The target is a sigma-70 family RNA polymerase sigma factor from Oscillospiraceae. The site is mostly helical and mixes hydrophobic side chains with charged ones, many of them acidic.

Target sequence: MNITRERVDSLLKGYRKERPTLTVLLEQELSKEMPSRSTAETLDKELSLYSALVESVMKLNSHDRPVVLFHYFSEEHISISDTAAHFDIDPSTVCRILARAKKSLALIMNRNEGT

The binder is a nanobody (VHH) that initially has no reliable placement on the target.

Starting sequence: QVQLQESGGGLVAAGGSLRLSCAASGNISGIIQMGWYRQAPGKERELVASIWSSGTTNYADSVKGRFTISRDNAKNTVYLAMASLKPEDTAVYYCAAAELGKINFGSPGPGRYNYWGQGTQVTVSS

Here is the predicted structure of the unmutated complex.
Amino acid sequence: MNITRERVDSLLKGYRKERPTLTVLLEQELSKEMPSRSTAETLDKELSLYSALVESVMKLNSHDRPVVLFHYFSEEHISISDTAAHFDIDPSTVCRILARAKKSLALIMNRNEGT
Amino acid sequence: QVQLQESGGGLVAAGGSLRLSCAASGNISGIIQMGWYRQAPGKERELVASIWSSGTTNYADSVKGRFTISRDNAKNTVYLAMASLKPEDTAVYYCAAAELGKINFGSPGPGRYNYWGQGTQVTVSS
């Protein structure tokens, strides 16, 4: 894979809203009597990046992982200030953790190439 | 990888009930669909029921109204509740799962699934 920090940011932001939509689209395509192979493969590839992201989040260090999970993977949108309040830390510290985590996630996701 | 383990099969009288379980373990985050297939002696495997990660379910016509597929996400386990069993339901029942990024789009039916359990025997006596 050639995953950039910008792509990681996009996947994290899309996990809550865009990922569920893509999942429904793939399910609908695969339920057709005559599925489009190219459409199904495209959706499958994009959704597999979300799966790789989740796997990679679980490999983050124990300090960063809980913050990433709470901020990006809660059912509802969580602001930086709400995340900071939840962990009893400054909002600037949340920003630094998330920035470091995106860098780490890009490295982790690129290392998983060939598995 | 993903490992699937079925349990709950056995011998039951016609009209009776059984509940099959399929526990999934390993790297399951990419599983988009799980299902139950069955194979009677001398026949090909056929779909019984499937469940998508969205919760959408599908059933073979022969089992609609009698069988219910469900999932417990906390246990990573899929269940098949079988009621009003008939001798025609006698088969080995297999759990199967499809993984994102590995789906075989050139193989319809059971060829789509990447992982299979070992199977559990269900025998329905007259």
């Amino acid at each position: 894979m050639n995953i950039t920090r910008e792509r990681v940011d996009s996947l994290l932001k899309g996990y809550r809203k865009e990922r569920p939509t893509l999942t429904v689209l793939l399910e609908q395509e695969l339920s057709k009597e005559m599925p489009s192979r190219s459409t199904a493969e495209t959706l499958d590839k994009e959704l597999s990046l979300y799966s790789a992201l989740v796997e990679s989040v679980m490999k983050l260090n124990s300090h960063d992982r809980p913050v990433v999970l709470f901020h990006y993977f809660s059912e509802e949108h969580i602001s930086i200030s709400d995340t900071a309040a939840h962990f009893d830390i400054d909002p600037s510290t949340v920003c630094r953790i998330l920035a470091r985590a995106k860098k780490s996630l890009a490295l982790i996701m690129n290392r998983n190439e060939g598995t | 990888q993903v490992q699937l383990q079925e349990s709950g099969g056995g011998l039951v009288a016609a009209g009776g009930s059984l509940r099959l379980s399929c526990a999934a373990s390993g790297n399951i985050s990419g599983i988009i669909q799980m299902g139950w297939y069955r194979q009677a002696p001398g026949k090909e495997r056929e779909l019984v029921a499937s469940i998508w990660s969205s919760g959408t379910t599908n059933y073979a016509d022969s089992v609609k109204g009698r069988f219910t597929i469900s999932r417990d996400n906390a246990k990573n386990t899929v269940y098949l509740a079988m009621a009003s069993l008939k001798p025609e339901d006698t088969a080995v029942y297999y759990c199967a799962a499809a993984e994102l990024g590995k789906i075989n789009f050139g193989s319809p039916g059971p060829g789509r699934y990447n992982y299979w359990g070992q199977g559990t025997q269900v025998t329905v006596s007259s």

Numbering is sequential along each chain and follows no antibody scheme. All structures and outcomes are computed predictions, not measurements. Each round modifies the parent sequence, meaning the best design so far, and is compared with it.

## Round 1: N27H/L100N

N27H/L100N is predicted to bind worse than the starting design. It puts an imidazole ring in CDR1 and replaces a hydrophobic CDR3 side chain with an amide. Neither design is placed reliably, so contacts cannot explain the difference, and the pair is dropped.

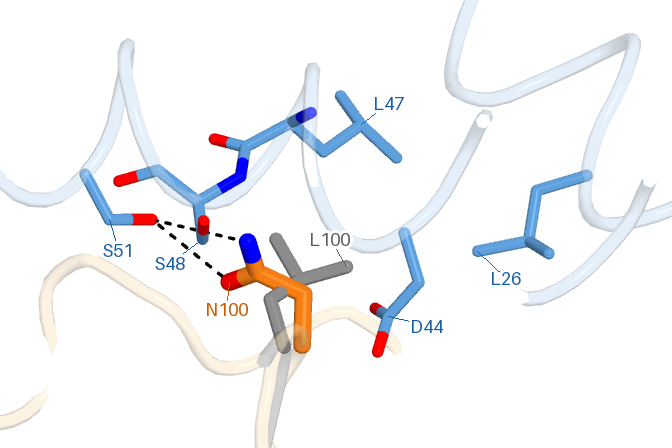
L100N is shown with the old side chain in gray, the new one in orange, and target residues including D44, L47 and S48 in blue. The close-ups each come from a single predicted structure, whose polar contacts are dashed; the description keeps to bonds found in a majority of the models.

## Round 2: N27K/G30L

With N27K/G30L, predicted binding is again worse. CDR1 gains a positive charge and trades a flexible glycine for leucine, but there is still no dependable interface in which to interpret either change. The parent sequence stays.

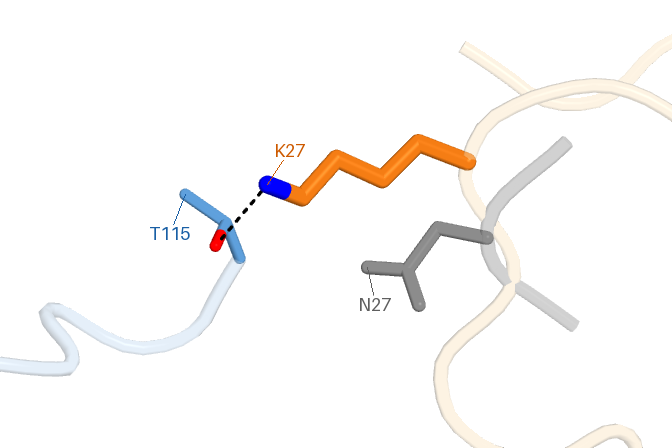
N27K is shown with target T115, the old binder overlaid on the new pose.

## Round 3: G30L/K102N

G30L/K102N is also predicted to bind worse and is discarded. The same CDR1 leucine now accompanies the loss of a positive charge in CDR3. The binding geometry remains uncertain, and the effect of G30L cannot be separated from that of its partner.

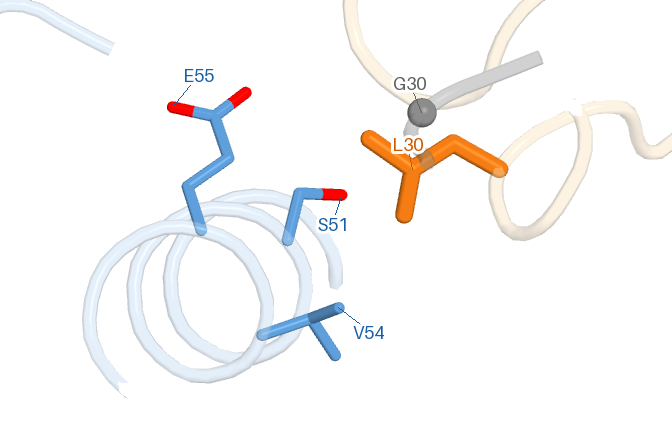
G30L is shown with target S51, V54 and E55.

## Round 4: S29F/S53E

S29F/S53E is predicted to bind better and becomes the parent sequence. The nanobody now adopts a defined pose. In CDR1, F29 rests against target V54, E55 and M58, while E53 in CDR2 forms a salt bridge with target R19. A ring covering a partly hydrophobic patch and a carboxylate pairing with arginine both offer what serine cannot, so either or both may account for the gain.

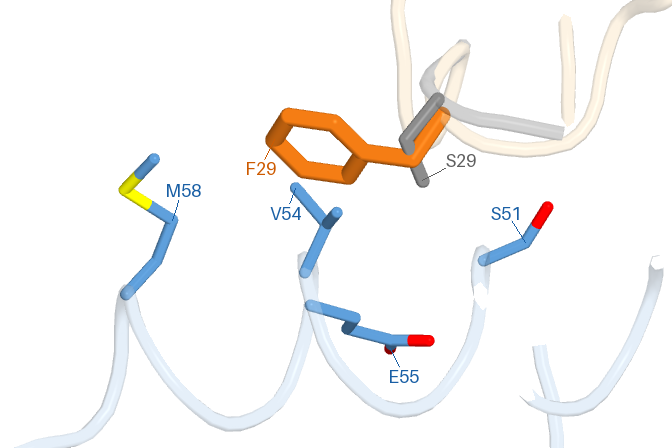
S29F is shown with target S51, V54, E55 and M58.

## Round 5: F29Y/G30A

F29Y/G30A leaves predicted binding about the same and is not adopted. Binder Y29 still lies against target V54 and M58, losing the packing with E55 but gaining a backbone hydrogen bond to S51. Binder A30, like the glycine, only grazes target S51, and binder R112 loses its packing against target L30. The patch appears to accept either aromatic ring.

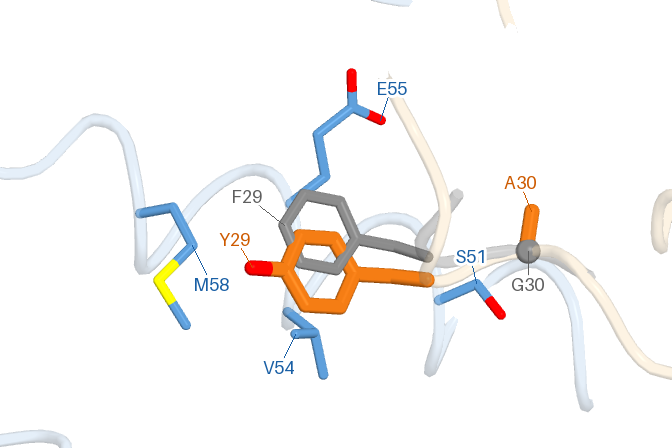
F29Y/G30A is shown with target S51, V54, E55 and M58.

## Round 6: S54T/G101T

The S54T/G101T variant is predicted to bind far worse and is rejected. In the parent sequence, S54 in CDR2 hydrogen bonds to target E27, and G101 in CDR3 makes a backbone hydrogen bond to target D44. The variant has no settled pose. Branched threonine may crowd either contact or restrict a backbone shape that glycine allows.

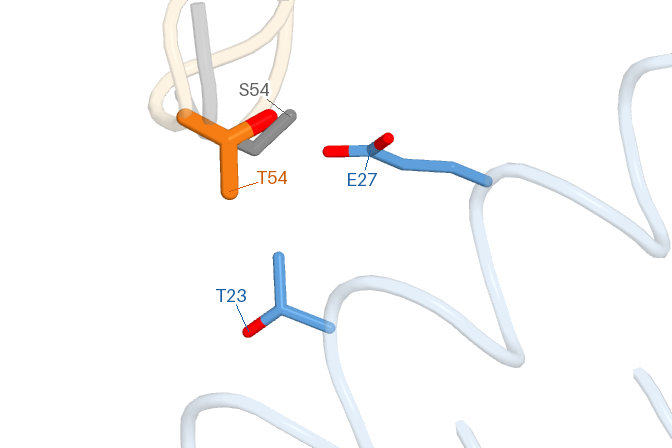
S54T is shown with target T23 and E27, the variant overlaid on the earlier design's pose.

## Round 7: S54R/L100N

Predicted binding worsens with S54R/L100N, so the parent sequence stands. The substitutions remove the serine that bonds to target E27 and the CDR3 leucine that sits against target L47 and S48, and the placement becomes uncertain. Arginine could in principle pair with the glutamate, but its length, or the loss of hydrophobic contact from binder L100, may outweigh that attraction.

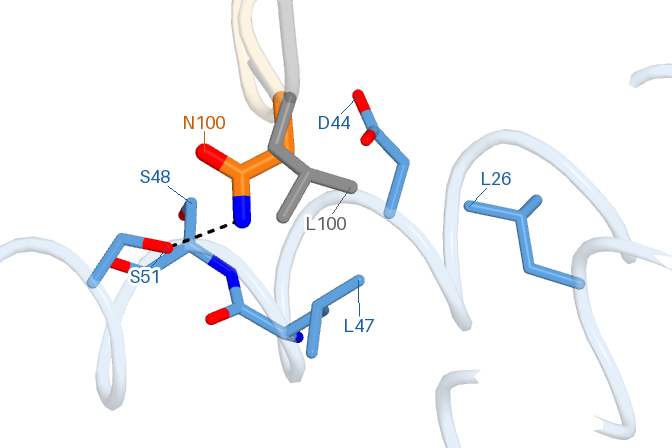
L100N is shown with target L26, D44, L47, S48 and S51.

## Round 8: F29V/R112W

F29V/R112W is predicted to bind about as well as the parent sequence, which is retained. Binder V29 contacts target S51, V54 and E55 but no longer packs against M58. In CDR3, W112 keeps the arginine's packing with target L30 without its hydrogen bond to that residue's backbone. Binder position 29 may not need a ring, although the two substitutions could offset each other.

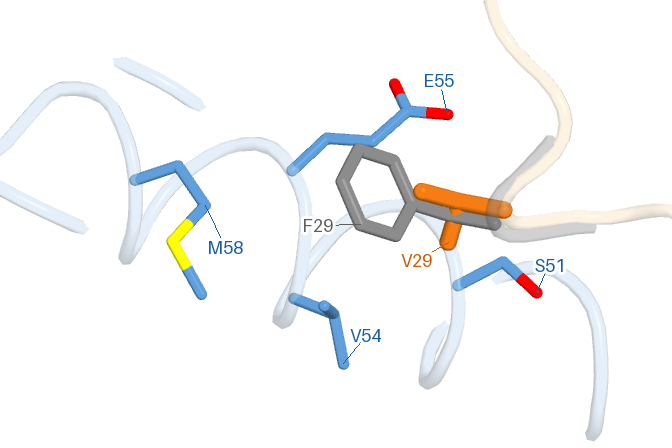
F29V is shown with target S51, V54, E55 and M58.

## Round 9: F29S/S54I

F29S/S54I is predicted to bind worse and is set aside. It takes away both the ring covering target V54, E55 and M58 and the hydroxyl that bonds to target E27, and no reliable pose remains. Binder E53 is still present, so it seems unable to hold the interface when these two are lost.

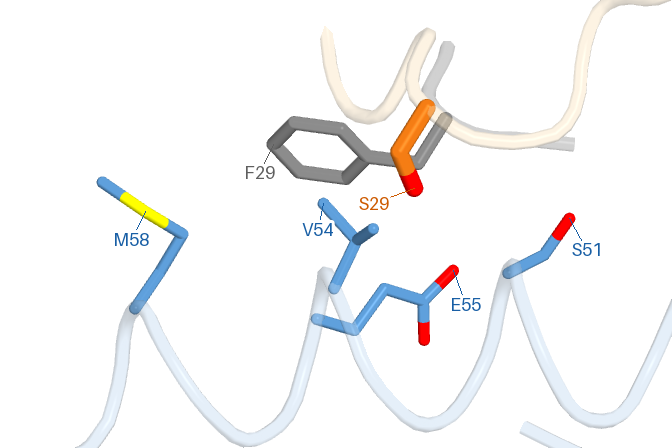
F29S is shown with target S51, V54, E55 and M58.

## Round 10: G30S/S54F

For G30S/S54F, predicted binding is far worse, and neither substitution is kept. The nanobody can no longer be placed with confidence. Binder G30 has only marginal contact with target S51, whereas binder S54 bonds to target E27. A bulky ring in place of that hydroxyl is a plausible cause, though losing the glycine may also matter.

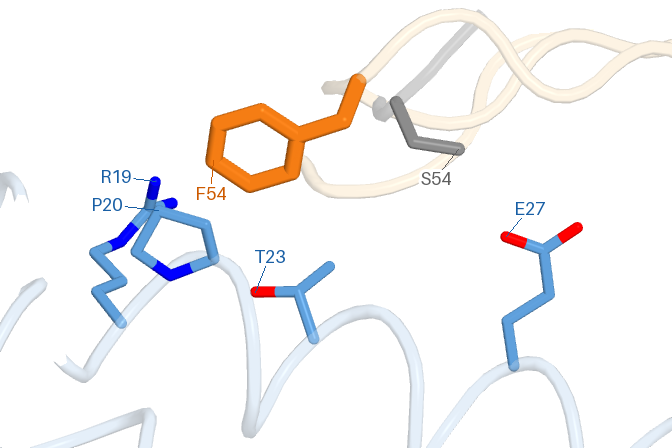
S54F is shown with target R19, P20, T23 and E27.

## Round 11: F105H

The single substitution F105H is predicted to bind better and is carried forward. In CDR3, F105 lies against target L30, A40, E41 and D44. Histidine keeps the packing with A40, E41 and D44 and adds a hydrogen bond to D44. A polar ring probably suits this acidic stretch better, enough to compensate for binder residues 105 and 112 both losing their packing against target L30.

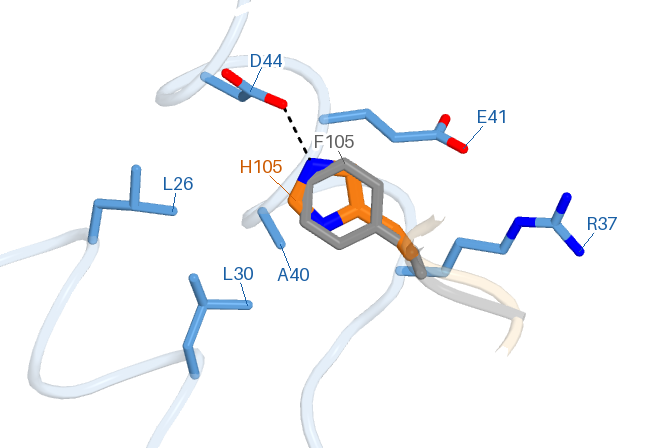
F105H is shown with target residues including L30, A40, E41 and D44.

## Round 12: I32K/I103Q

I32K/I103Q is predicted to bind far worse and is dropped. In the parent sequence, I32 in CDR1 lightly contacts target T23, L26 and L47, and I103 in CDR3 brushes target L30 and D44. Slight as these contacts are, the variant loses its defined pose. Burying a charged or polar group near the target's leucines may be costly, or the isoleucines may support the binder's loops.

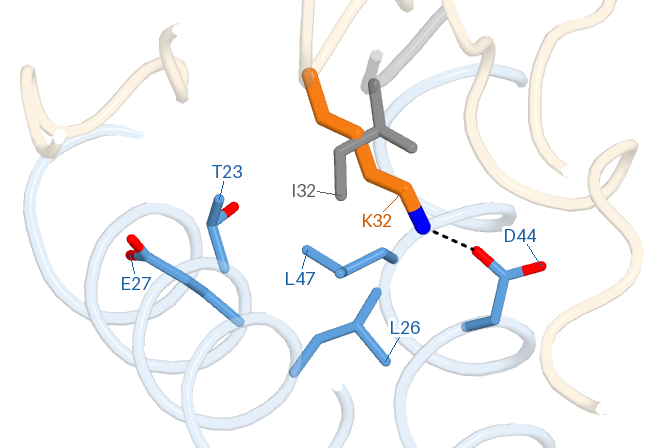
I32K is shown with target T23, L26, E27, D44 and L47.

## Round 13: Q33L/R112Y

With Q33L/R112Y, the nanobody is predicted to bind better, and both substitutions enter the parent sequence. Binder R112 hydrogen bonds to the backbone of target L30, whereas Y112 packs against that leucine, a natural partner for an aromatic ring. Position 33 in CDR1 makes no persistent target contact before or after, but an indirect contribution from it cannot be excluded.

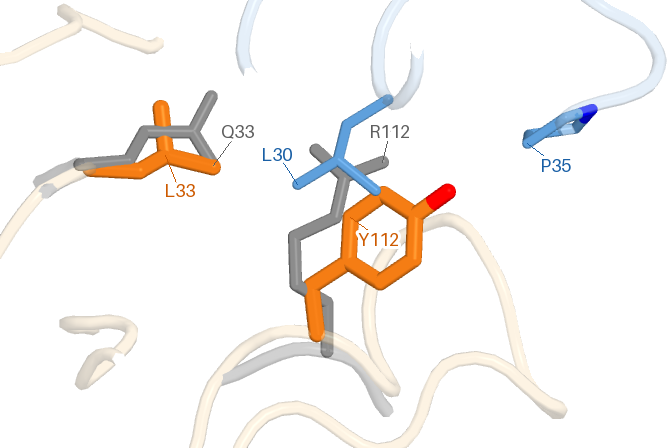
Q33L/R112Y is shown with target L30 and P35.

## Round 14: W52F/E99Q

W52F/E99Q is predicted to bind better and is adopted. In CDR2, F52 lies against target E27 and L30 just as the tryptophan does, and position 99 in CDR3 has no lasting target contact in either form. Binder I32 now packs against target L26 and E27. However, binder N27 loses a hydrogen bond to target E55, binder T56 loses its hydrogen bond and packing with target E27, and binder E53 comes close to that like-charged glutamate.

These mixed changes do not clearly explain the gain. The smaller ring may let CDR1 settle closer, or removing a negative charge may help near an acidic surface.

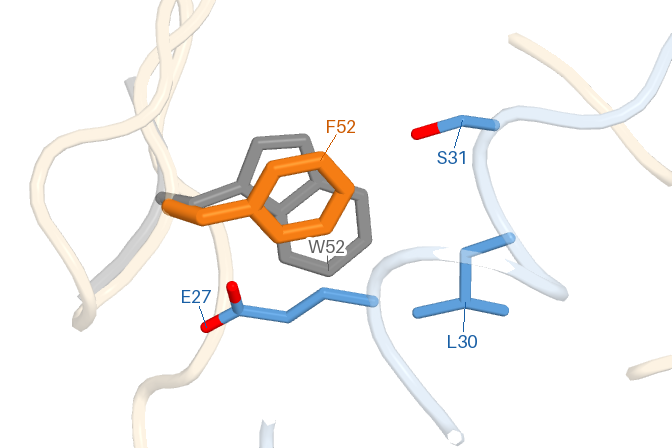
W52F is shown with target E27, L30 and S31.

## Round 15: L100F/I103Y

L100F/I103Y makes predicted binding far worse and is rejected. Binder L100 fits against target D44, L47 and S48 in the parent sequence, with binder I103 at the edge of target L30 and D44. With rings at both positions the pose becomes unreliable, suggesting that this part of CDR3 has little room for added bulk.

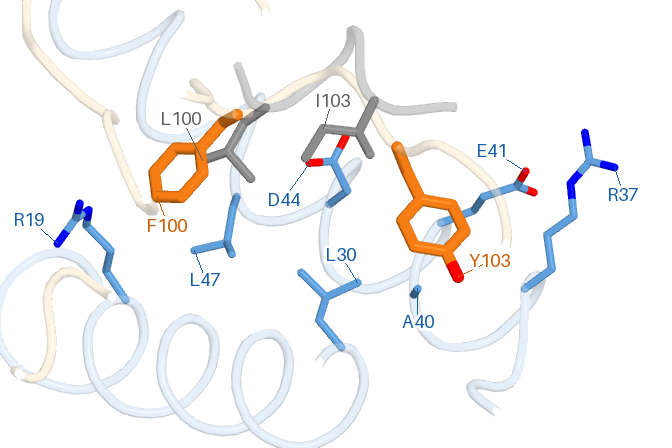
L100F/I103Y is shown with target residues including L30, D44 and L47.

## Round 16: F52R

F52R alone is predicted to bind far worse, so the phenylalanine stays. Its ring rests on target E27 and L30, while the arginine variant has no dependable placement. Despite the nearby glutamate, this position appears to need a nonpolar ring more than a complementary charge.

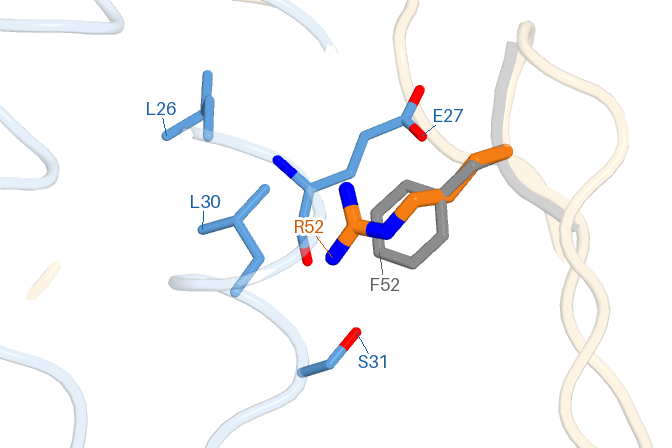
F52R is shown with target L26, E27, L30 and S31, the variant overlaid on the earlier design's pose.

## Round 17: I103Y/G106Y

The I103Y/G106Y variant is predicted to bind far worse and is discarded. In CDR3, Y103 only skims target D44, while Y106 spreads over target R37, A40, E41 and D44, where glycine just reaches R37. Binder H105 loses its packing with target A40 and E41, so Y106 may be competing for the same surface. Binder E53 is no longer close to target E27, but that relief evidently does not compensate.

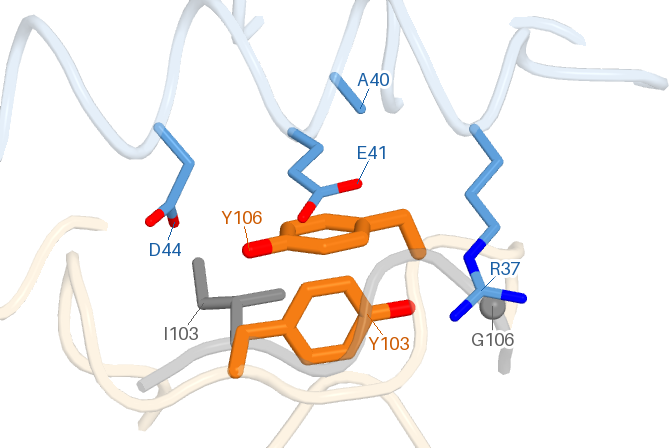
I103Y/G106Y is shown with target R37, A40, E41 and D44, the old binder overlaid on the new pose.

## Round 18: L100Y/I103L

L100Y/I103L is predicted to bind far worse, leaving the parent sequence unchanged. Binder Y100 keeps the packing with target L47 but not with D44 or S48, while binder L103 makes fuller contact than isoleucine, against target L26, L30 and D44. Elsewhere, binder F29 trades target E55 and M58 for Y15 and S51, binder I32 gains target T23, and the salt bridge from binder E53 to target R19 breaks. The pair seems to shift the interface, and the new contacts apparently do not repay those lost.

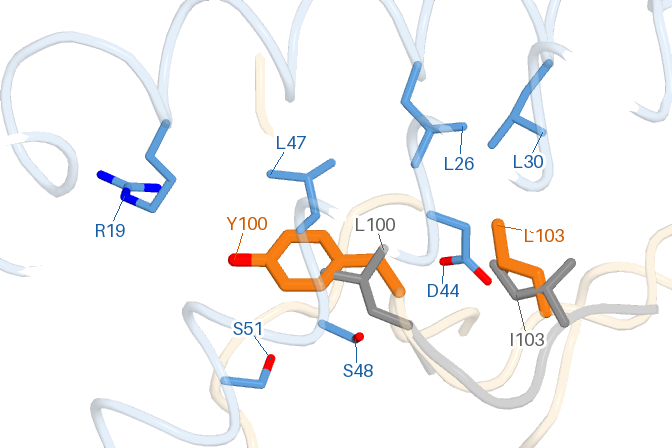
L100Y/I103L is shown with target residues including R19, L30, D44, L47 and S48.

## The final design and what the predictions favor

The best design is that of round 14, carrying S29F/Q33L/W52F/S53E/E99Q/F105H/R112Y. It is predicted to bind far better than the starting nanobody, and its interface is modelled with confidence.

Final sequence: QVQLQESGGGLVAAGGSLRLSCAASGNIFGIILMGWYRQAPGKERELVASIFESGTTNYADSVKGRFTISRDNAKNTVYLAMASLKPEDTAVYYCAAAQLGKINHGSPGPGYYNYWGQGTQVTVSS

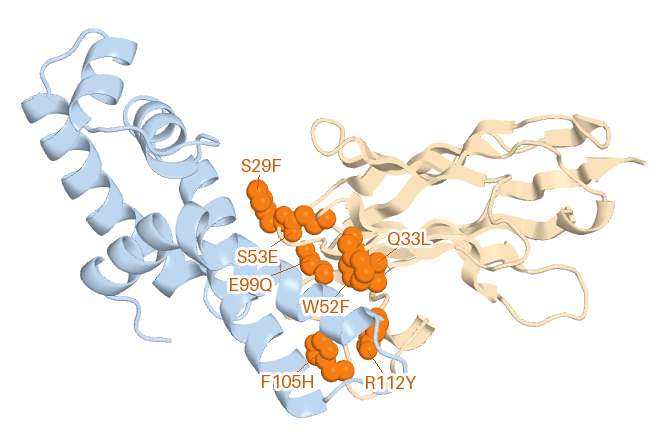
The final complex is shown with the target in pale blue, the binder in pale orange, and side chains that differ from the start as orange spheres.

The predictions favor hydrophobic side chains from all three CDRs against the target's nonpolar patches. Binder F29 covers target V54 and M58, with tyrosine and valine tolerated in the pairs tested. Binder I32 meets target L26, the aromatic F52 and Y112 both meet target L30, binder L100 fits against target L47, and binder P108 rests on target P35.

Around this packing, they favor well-placed polar partners for the target's charges. These are an acid at binder position 53 for target R19, a small hydroxyl at 54 for target E27, and glycine at 101 with histidine at 105 for target D44.

The clearest substitution to avoid is arginine at binder position 52. The remaining cautions rest on paired substitutions and are less certain. The predictions disfavor replacing binder S54 or G101 with larger residues, making I32, L100 or I103 polar, and adding aromatic bulk at positions 100, 103 or 106, even where that bulk creates new contacts.